# Editing an antibody Fv against a bacterial ester cyclase

The starting design is an antibody Fv that sits across helix, strand and loop residues of a bacterial ester cyclase.

Target: MSVQASATMPGERLVTDLIAAWNTHDLDLAAAFFAPDCVNNDVALAQPQQGRAGIRRALAGYFQAIPDVTFTLSDLIVAGERAVALWTARGTHLGTLMNIPASGRHVTVRGVSTFTLQEGQITKADFIWDVAGLLRAIGLLPEL

Starting design: VH: QVQLQESGPGLVKPSQTLSLTCSFSGFSLSTPRYGVGWIRQPSGKGLEWLAYIILKDRTGYNPSLKSRLTISKDTSKNQVSLKITSVTAADTAVYFCARLDHGYFDYWGQGTLVTVSS VL: DIQMTQSTSSLSASVGDRVTITCRASQRISDDVAWYQQKPGKAVKLLIYYTNKLQSGVPSRFSGSGSGTDYTLTISSLQQEDFATYFCQQLDPAVFTFGQGTKLEIK

Here is the predicted structure of the unmutated complex.
């Protein structure tokens, strides 16, 4: 019974599908990957994003600010019910981002997301991404 | 294969509304990555950006022309339309549509000439 | 309110020459300049994006460079098919601005 049906680990499929959902900018589709009571942390935000509503609000902010943002998965590590995704985000700063007015500039930033998975859903996530690289790309930090 | 094709009236009288359509294939505006922009070129002159549209009807307009421009899309038909109101002889140009990919235009149509004349 | 100026409107060169076309921004901009090629009867072609990134399918004899206010497109060994008009473009702030073009002609 080991035919081609088992080519992708469940955690690998879940994270790959999440990245694809991010790239649709469909907030309901993306939030559905998370448990209703998930806890999510983003290094750029002062407070944890609580539940699907918190995730929806954070994504809405990013997609409005960078409406063409596209995520590319560059590496994925899955160990049991833990996953780590390395990704690159590329887009244009065309809307207000955290009180920063649109700059019109292109941004390319790298990030790492860690996930705790349970019963096919994400129960905890940490988003650690290159905020300084974004600020530099839009002209708020010097190039060194 | 990415292809874009402009269509328009060829000749428009002053003060009327110019309507242009971009039909495209090989990509979709149902994803956020790609948009469509309009650029024009008066005879013997350079390129002037007019407008763009991307997912969820996010639009941008050339500030000097914004009050006269309206861009819209029909995602199911893979079409983007541009309207320019109150045209004058200064609006005579070749009009291009092009795919917008993260701030630059990677595929262009061949252009359609529009002449504004009595 | 950024303007892009291509000071040379026409340039004559021979096949095999190294050609440099310049574009100057009216103020410092980020490294997000693009270069386009226009030939009569042909669709406009993207050559370079993000100042120095070569678009897929563009020959390696094309390259871009620059920073701040000064940007260049270089053709290392000019070919017959390279005679065209070249435009630079920037997006800073959220308004696309093109240079007026440089026409490259056979000497």
């Amino acid at each position: 019974m080991s035919v081609q049906a088992s080519a992708t680990m469940p955690g690998e499929r879940l994270v790959t599908d999440l990245i694809a959902a991010w790239n649709t900018h469909d907030l309901d589709l993306a939030a559905a990957f998370f448990a209703p009571d998930c806890v999510n942390n983003d290094v750029a935000l002062a407070q944890p994003q609580q539940g699907r509503a918190g995730i929806r609000r954070a994504l809405a902010g990013y997609f409005q600010a960078i409406p063409d943002v596209t995520f590319t998965l560059s590496d994925l590590i899955v160990a049991g019910e833990r996953a780590v995704a390395l990704w690159t985000a590329r887009g244009t700063h065309l809307g207000t981002l955290m009180n920063i007015p649109a700059s019109g500039r292109h941004v390319t930033v790298r990030g790492v997301s860690t996930f705790t998975l349970q019963e096919g859903q994400i129960t905890k996530a940490d988003f650690i991404w290159d905020v300084a690289g974004l600020l530099r790309a839009i002209g708020l930090l010097p190039e060194l | 294969q990415v292809q874009l094709q402009e269509s328009g009236p060829g000749l428009v009288k002053p003060s009327q509304t110019l309507s242009l359509t971009c039909s495209f294939s090989g990509f979709s505006l149902s994803t956020p990555r790609y948009g469509v922009g309009w650029i024009r070129q008066p005879s013997g002159k350079g390129l002037e950006w007019l407008a763009y549209i991307i997912l969820k009807d996010r639009t941008g307009y050339n500030p000097s022309l914004k009050s006269r421009l309206t861009i819209s899309k029909d995602t199911s038909k893979n079409q983007v339309s541009l309207k320019i109101t109150s045209v004058t002889a200064a609006d005579t140009a070749v009009y291009f549509c092009a795919r917008l990919d993260h701030g630059y235009f990677d595929y262009w149509g061949q252009g359609t000439l529009v002449t504004v004349s009595s | 309110d950024i303007q892009m100026t291509q000071s040379t409107s026409s340039l004559s060169a021979s096949v095999g020459d190294r050609v440099t076309i310049t574009c100057r921004a009216s103020q410092r901009i980020s490294d997000d300049v693009a270069w386009y090629q226009q030939k009569p009867g042909k669709a406009v072609k993207l050559l370079i994006y993000y100042t120095n990134k070569l678009q897929s399918g563009v020959p390696s004899r094309f390259s871009g460079s620059g920073s701040g206010t000064d940007y260049t497109l270089t053709i290392s060994s000019l070919q017959q098919e390279d005679f065209a008009t070249y435009f630079c473009q920037q997006l800073d702030p959220a308004v696309f601005t093109f240079g007026q073009g440089t026409k490259l002609e056979i000497k």

Nothing here was made or tested in a laboratory; all structures and binding effects are predictions. Numbering is sequential along each chain. Binder residues carry VH or VL, and the others belong to the target.

VH Pro32 lies against Asn23, Thr24 and His25, while VH Ile54 and VH Arg58 meet Pro67. VH His102 hydrogen-bonds to Thr70 and the backbones of Asp68 and Arg90. The VL loops cover Gly104 to His106, with a salt bridge from VL Asp92 to Arg105. Each variant is built on the best design so far, called the baseline, and compared with it.

## 1. VH P32N + VH R58I

VH Pro32 rests on Asn23 to His25, and VH Arg58 contacts Pro67 and hydrogen-bonds to the Gln64 backbone. Replacing both is predicted to be severely damaging. No reliable pose emerges. Isoleucine cannot supply arginine's hydrogen bond, but either edit could be responsible.

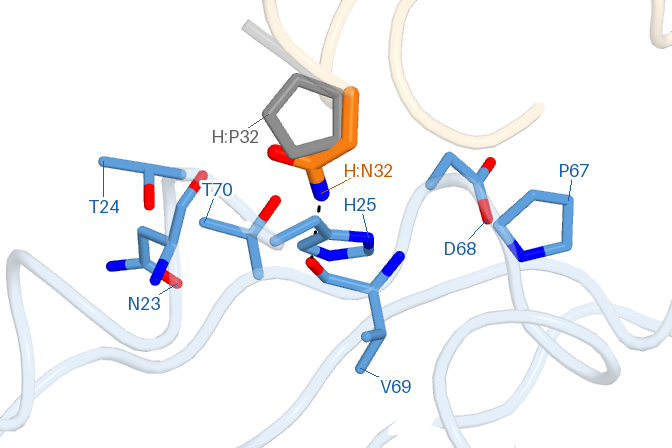
VH P32N near Asn23 to His25, with the old side chain gray, the new one orange and target residues blue. These views use one predicted model apiece and draw its polar contacts as dashes; the description keeps to bonds found in a majority of the models.

## 2. VH K56N + VL D32H

VH Lys56 grazes His25, and VL Asp32 lies against His106. The pair is predicted to be tolerated, with essentially no change, so the baseline stays. Both new residues keep those contacts, suggesting that neither original charge is essential.

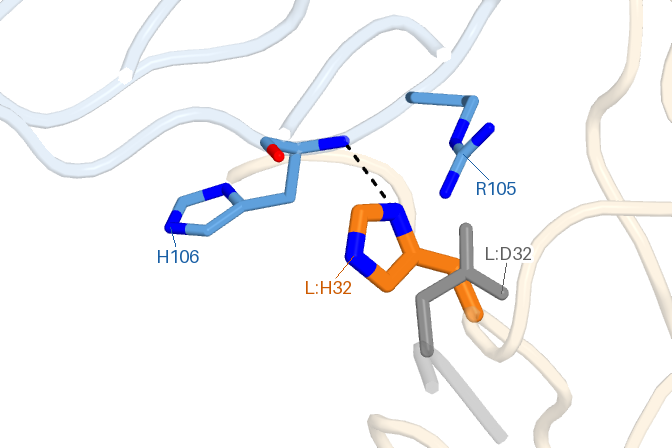
VL D32H beside Arg105 and His106.

## 3. VH P32S + VL A94Y

VH Pro32 sits on Asn23 to His25, while VL Ala94 only brushes Leu94, Ser103 and Gly104. This variant is predicted to be advantageous and becomes the baseline.

VH Ser32 hydrogen-bonds to Thr70 and the backbones of Asn23 and Val69, and fits against His25 and Asp68. Unlike proline, serine offers a backbone NH and a hydroxyl, which probably suit this polar site. VL Tyr94 contacts Thr92 and Leu94 and makes a backbone hydrogen bond with Gly104. Elsewhere, VH Leu55 and VH Lys56 settle onto His25, and the VL Asp92 salt bridge is lost. Neither edit can be credited alone.

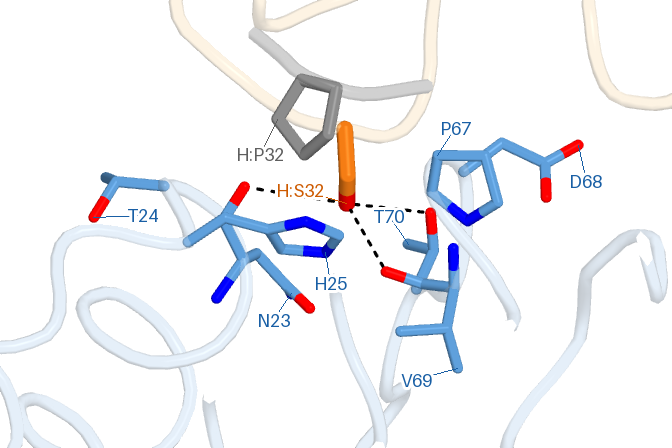
VH P32S among Asn23, His25, Asp68, Val69 and Thr70.

## 4. VH R58Y + VL S30N

VH Arg58 engages Gln64 and Pro67, whereas VL Ser30 has no consistent contact in this baseline. The combination is predicted to be very damaging. The Fv cannot be placed with confidence, leaving the cause unclear.

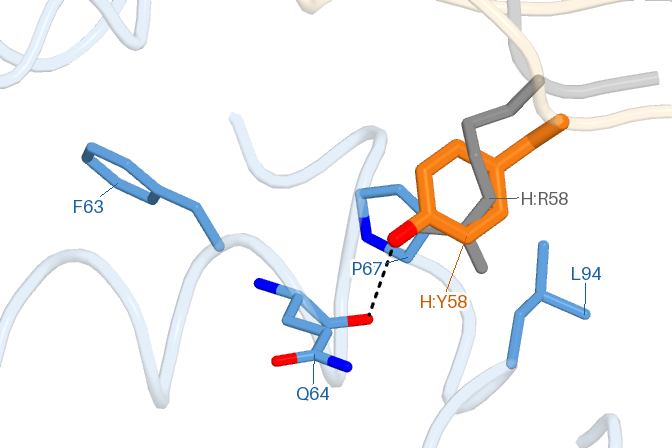
VH R58Y with Phe63, Gln64, Pro67 and Leu94.

## 5. VH D101F + VL P93T

VH Asp101 lightly touches Arg90, and VL Pro93 skims Ser103 and Gly104. These edits are predicted to be strongly damaging. No dependable pose results, and the loss of such faint contacts hardly explains why.

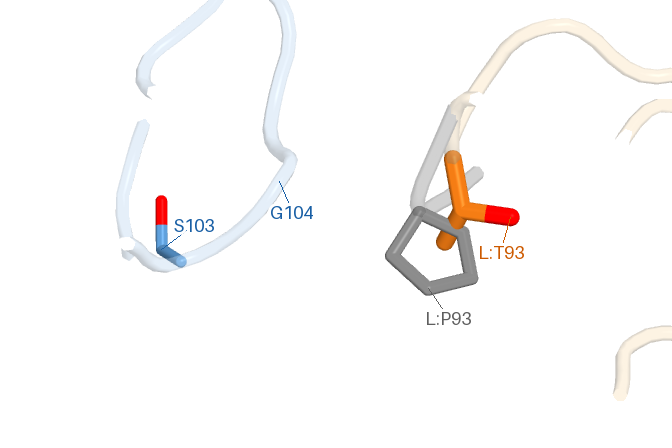
VL P93T near Ser103 and Gly104, with the variant laid onto the baseline's pose.

## 6. VH S32R + VH R58S

VH Ser32 hydrogen-bonds to Asn23, Val69 and Thr70, and VH Arg58 to Gln64. Exchanging their side chains is predicted to be highly damaging, and the pose becomes uncertain. Arginine may be too large for the first site and serine too short for the second.

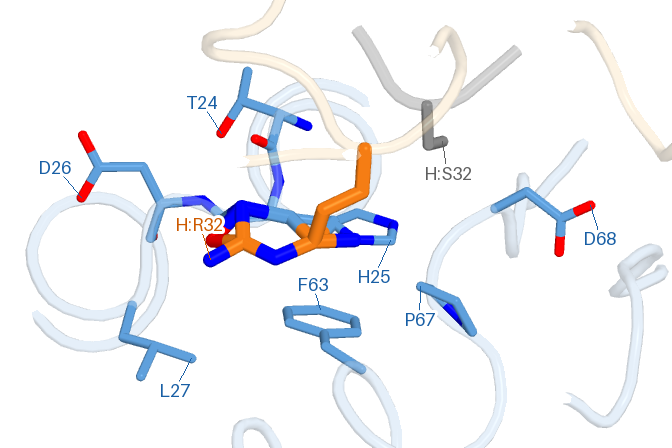
VH S32R near Thr24, His25, Pro67 and Asp68.

## 7. VH I54A + VL Y50W

VH Ile54 covers Pro67 and Asp68, while VL Tyr50 leans on His106. The predicted effect is severely damaging, with no convincing pose. Alanine may leave a gap over Pro67, or tryptophan may crowd His106.

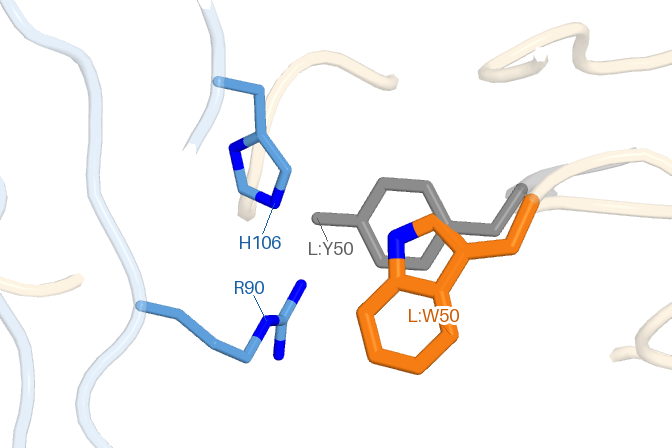
VL Y50W near Arg90 and His106, with the variant laid onto the baseline's pose.

## 8. VH R33N + VH Y104Q

VH Arg33 just reaches Thr70, and VH Tyr104 grazes Arg90. Changing them is predicted to be very damaging. The Fv finds no clear placement, perhaps because one or both residues support the shape of the binding loops.

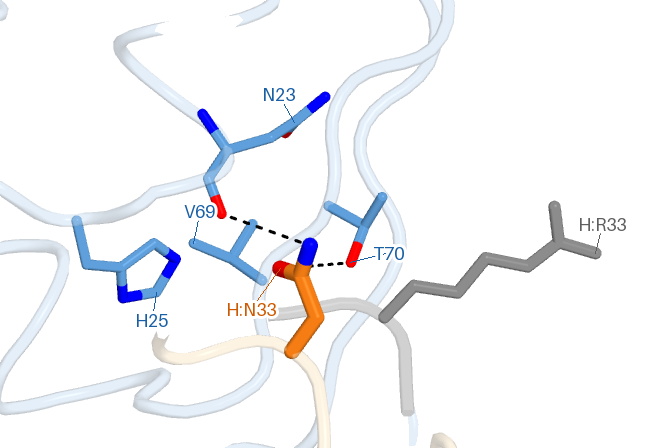
VH R33N with Asn23, His25, Val69 and Thr70.

## 9. VH S30G + VH H102P

VH Ser30 brushes Thr24. VH His102 lies against Asp68 and Arg90, hydrogen-bonding to Thr70 and the Asp68 backbone. The variant is predicted to be strongly damaging and lacks a reliable pose. Proline cannot reproduce histidine's bonds, a plausible cause, though glycine may also loosen CDR-H1.

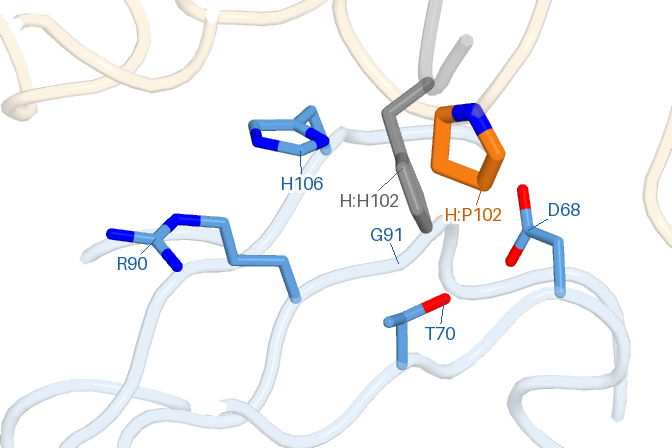
VH H102P among Asp68, Thr70 and Arg90.

## 10. VH D101W + VH H102L

VH Asp101 skims Arg90, and VH His102 engages Asp68, Thr70 and Arg90. This pair is predicted to be highly damaging, leaving the pose unresolved. CDR-H3 may need polar residues here, although neither position is ever edited alone.

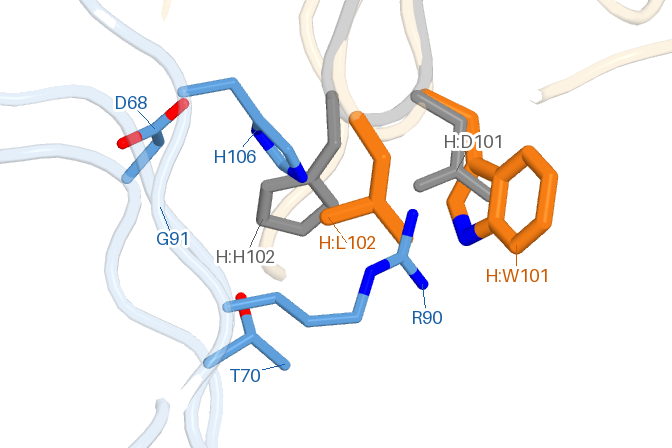
VH D101W + VH H102L near Asp68, Thr70 and Arg90, with the variant laid onto the baseline's pose.

## 11. VH Y52F + VH R58Y

VH Tyr52 lightly touches Leu94, while VH Arg58 holds Gln64 and Pro67. The edits are predicted to be damaging, so variant 3 remains the baseline.

VH Tyr58 contacts Pro67 and Leu94 and hydrogen-bonds to the Leu94 backbone. However, VH Phe52 makes no lasting contact, and VL Tyr94 loses its bond to Gly104. These losses may outweigh the gains.

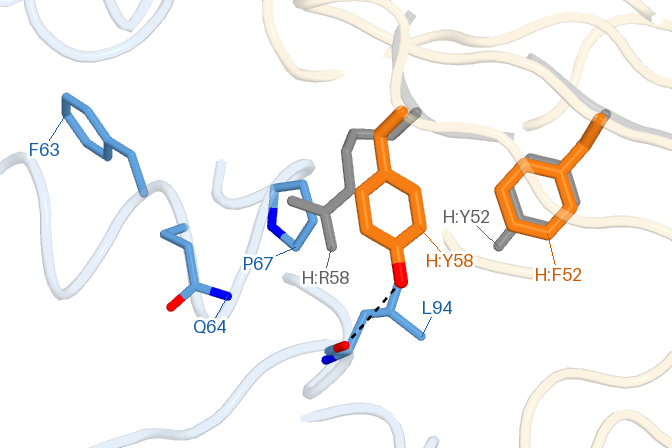
VH Y52F + VH R58Y with Gln64, Pro67 and Leu94.

## 12. VH R58Y + VL Y94G

VH Arg58 meets Gln64 and Pro67, and VL Tyr94 contacts Thr92, Leu94 and the Gly104 backbone. Together the edits are predicted to be advantageous, and both enter the baseline.

VH Tyr58 rests on Pro67, while VL Gly94 makes only glancing contacts. VH Tyr52 now lies against Leu94 and VL Ser30 against Arg105. VH Lys56 eases off His25, and VH Arg33 approaches the similarly charged Arg90.

VH R58Y also appears in variants 4 and 11, both of which keep VL Tyr94. The two tyrosines may compete for room near the target's Leu94, although the different partner edits prevent a firm conclusion.

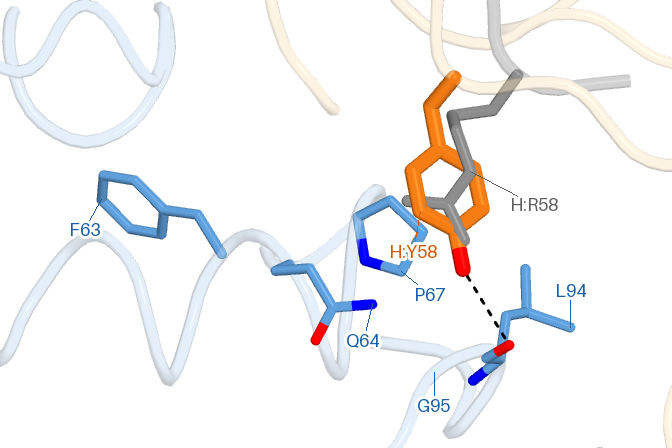
VH R58Y with Phe63, Gln64, Pro67, Leu94 and Gly95.

## 13. VL D32L + VL L91F

VL Asp32 now hydrogen-bonds to the His106 backbone, and VL Leu91 brushes Thr92 and Ser103 to Arg105. The variant is predicted to be tolerated but brings no clear gain, so the baseline stands.

VL Leu32 lies on His106 and VL Phe91 on Thr92. These additions may be offset elsewhere, as VH Tyr52 loosens from Leu94 and VH His102 loses a bond to the Arg90 backbone.

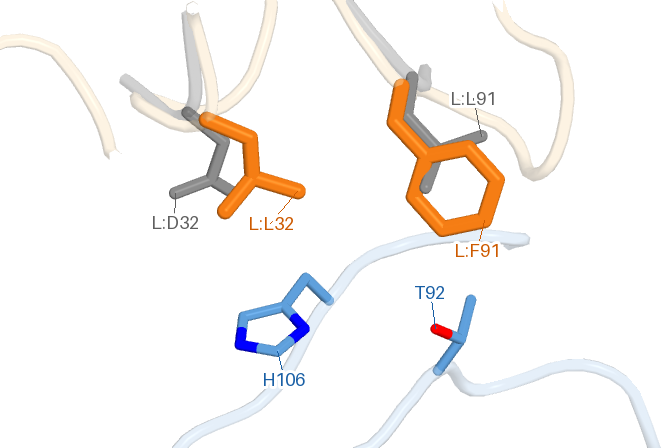
VL D32L + VL L91F near Thr92 and His106, with the baseline laid onto the variant's pose.

## 14. VL D32L + VL G94S

VL Asp32 bonds to His106, and VL Gly94 grazes Leu94, Ser103 and Gly104. Replacing them is predicted to be severely damaging.

VL Leu32 contacts Arg105 and His106, VL Ser94 hydrogen-bonds to the Leu94 backbone, and VH Asp101 gains a salt bridge with Arg90. VH Arg33 loses a backbone bond to Thr70. These contacts do not explain so large a drop. Since VL D32L is tolerated in variant 13, suspicion falls on VL G94S or the combination.

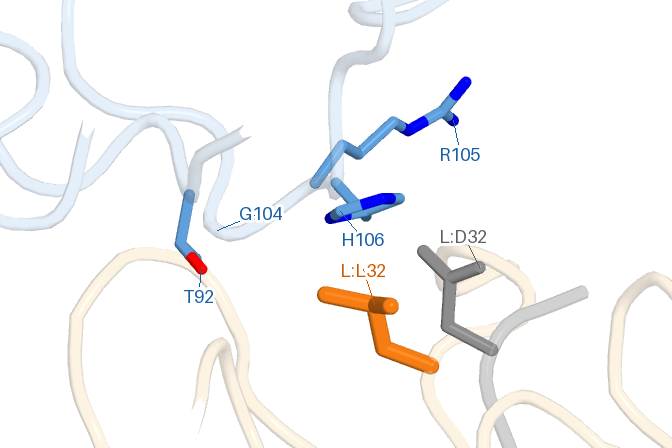
VL D32L beside Arg105 and His106.

## 15. VH I54L + VH Y58Q

Both original residues rest on Pro67, and VH Ile54 also meets Asp68. The pair is predicted to be very damaging, with no trustworthy pose. Altered branching and the loss of an aromatic ring may spoil the fit around Pro67.

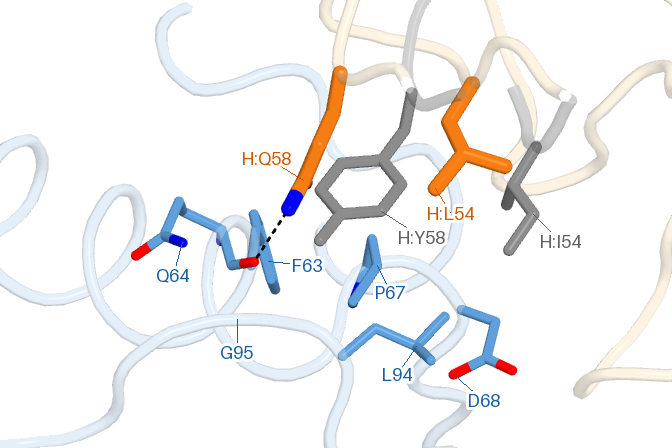
VH I54L + VH Y58Q with Phe63, Gln64, Pro67 and Asp68.

## 16. VL D92G + VL P93S

In this baseline VL Asp92 again forms a salt bridge with Arg105, and VL Pro93 lies against Ser103. The edits are predicted to be advantageous, and both are kept.

VL Gly92 gives up the salt bridge and only brushes Ser103, while VL Ser93 makes a backbone-to-backbone hydrogen bond with Ser103. VH Tyr58 gains contact with Gln64. A more flexible CDR-L3, with a backbone NH that proline lacks, probably fits this target loop better.

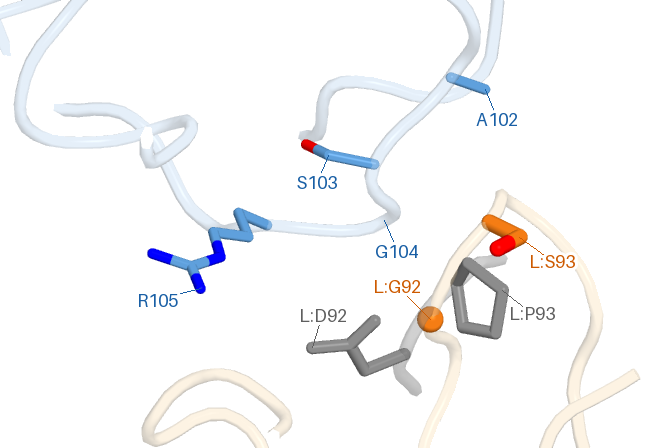
VL D92G + VL P93S along Ala102 to Arg105.

## The resulting design

Variant 16 is the best overall, carrying VH P32S + VH R58Y + VL D92G + VL P93S + VL A94G. It is predicted to be far better than the starting design, with moderate confidence in the modelled interface.

Final design: VH: QVQLQESGPGLVKPSQTLSLTCSFSGFSLSTSRYGVGWIRQPSGKGLEWLAYIILKDYTGYNPSLKSRLTISKDTSKNQVSLKITSVTAADTAVYFCARLDHGYFDYWGQGTLVTVSS VL: DIQMTQSTSSLSASVGDRVTITCRASQRISDDVAWYQQKPGKAVKLLIYYTNKLQSGVPSRFSGSGSGTDYTLTISSLQQEDFATYFCQQLGSGVFTFGQGTKLEIK

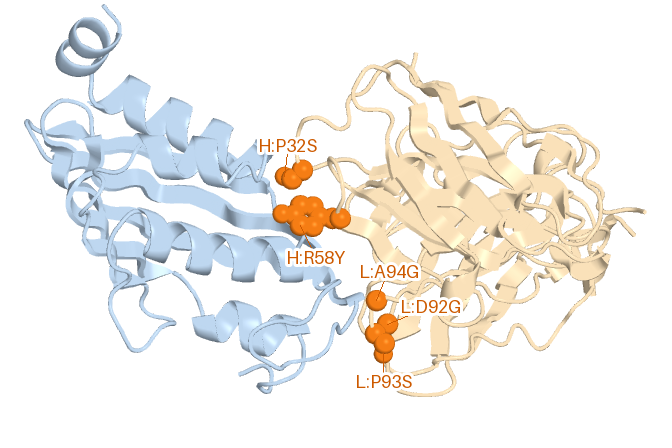
The whole final complex, with the target pale blue, the binder pale orange and side chains that differ from the start as orange spheres.

## What this target wants from a binder

Because every edit comes paired, preferences at single positions are inferences. The predictions favor a small hydrogen-bonding residue, serine, at VH 32, facing Asn23, Val69 and Thr70, and histidine at VH 102 against Asp68 and Arg90. They favor close packing around Pro67 from VH Ile54 and VH Tyr58, whose ring also reaches His25, Phe63 and Gln64. VH Leu55 and VH Tyr52 extend this surface to Thr24 and Leu94, respectively.

On the VL side, the favored design holds His106 with VL Tyr50 and the more permissive VL Asp32. Gly-Ser-Gly at VL 92 to 94 brings the backbone against Ser103, and the salt bridge to Arg105 appears dispensable.

The predictions argue against nonpolar replacements at VH 101 and VH 102, a bulky residue at VH 32, reshaping VH Ile54, and tyrosines at both VH 58 and VL 94. Even residues that hardly reach the target deserve care, since editing them can cost the whole modelled pose.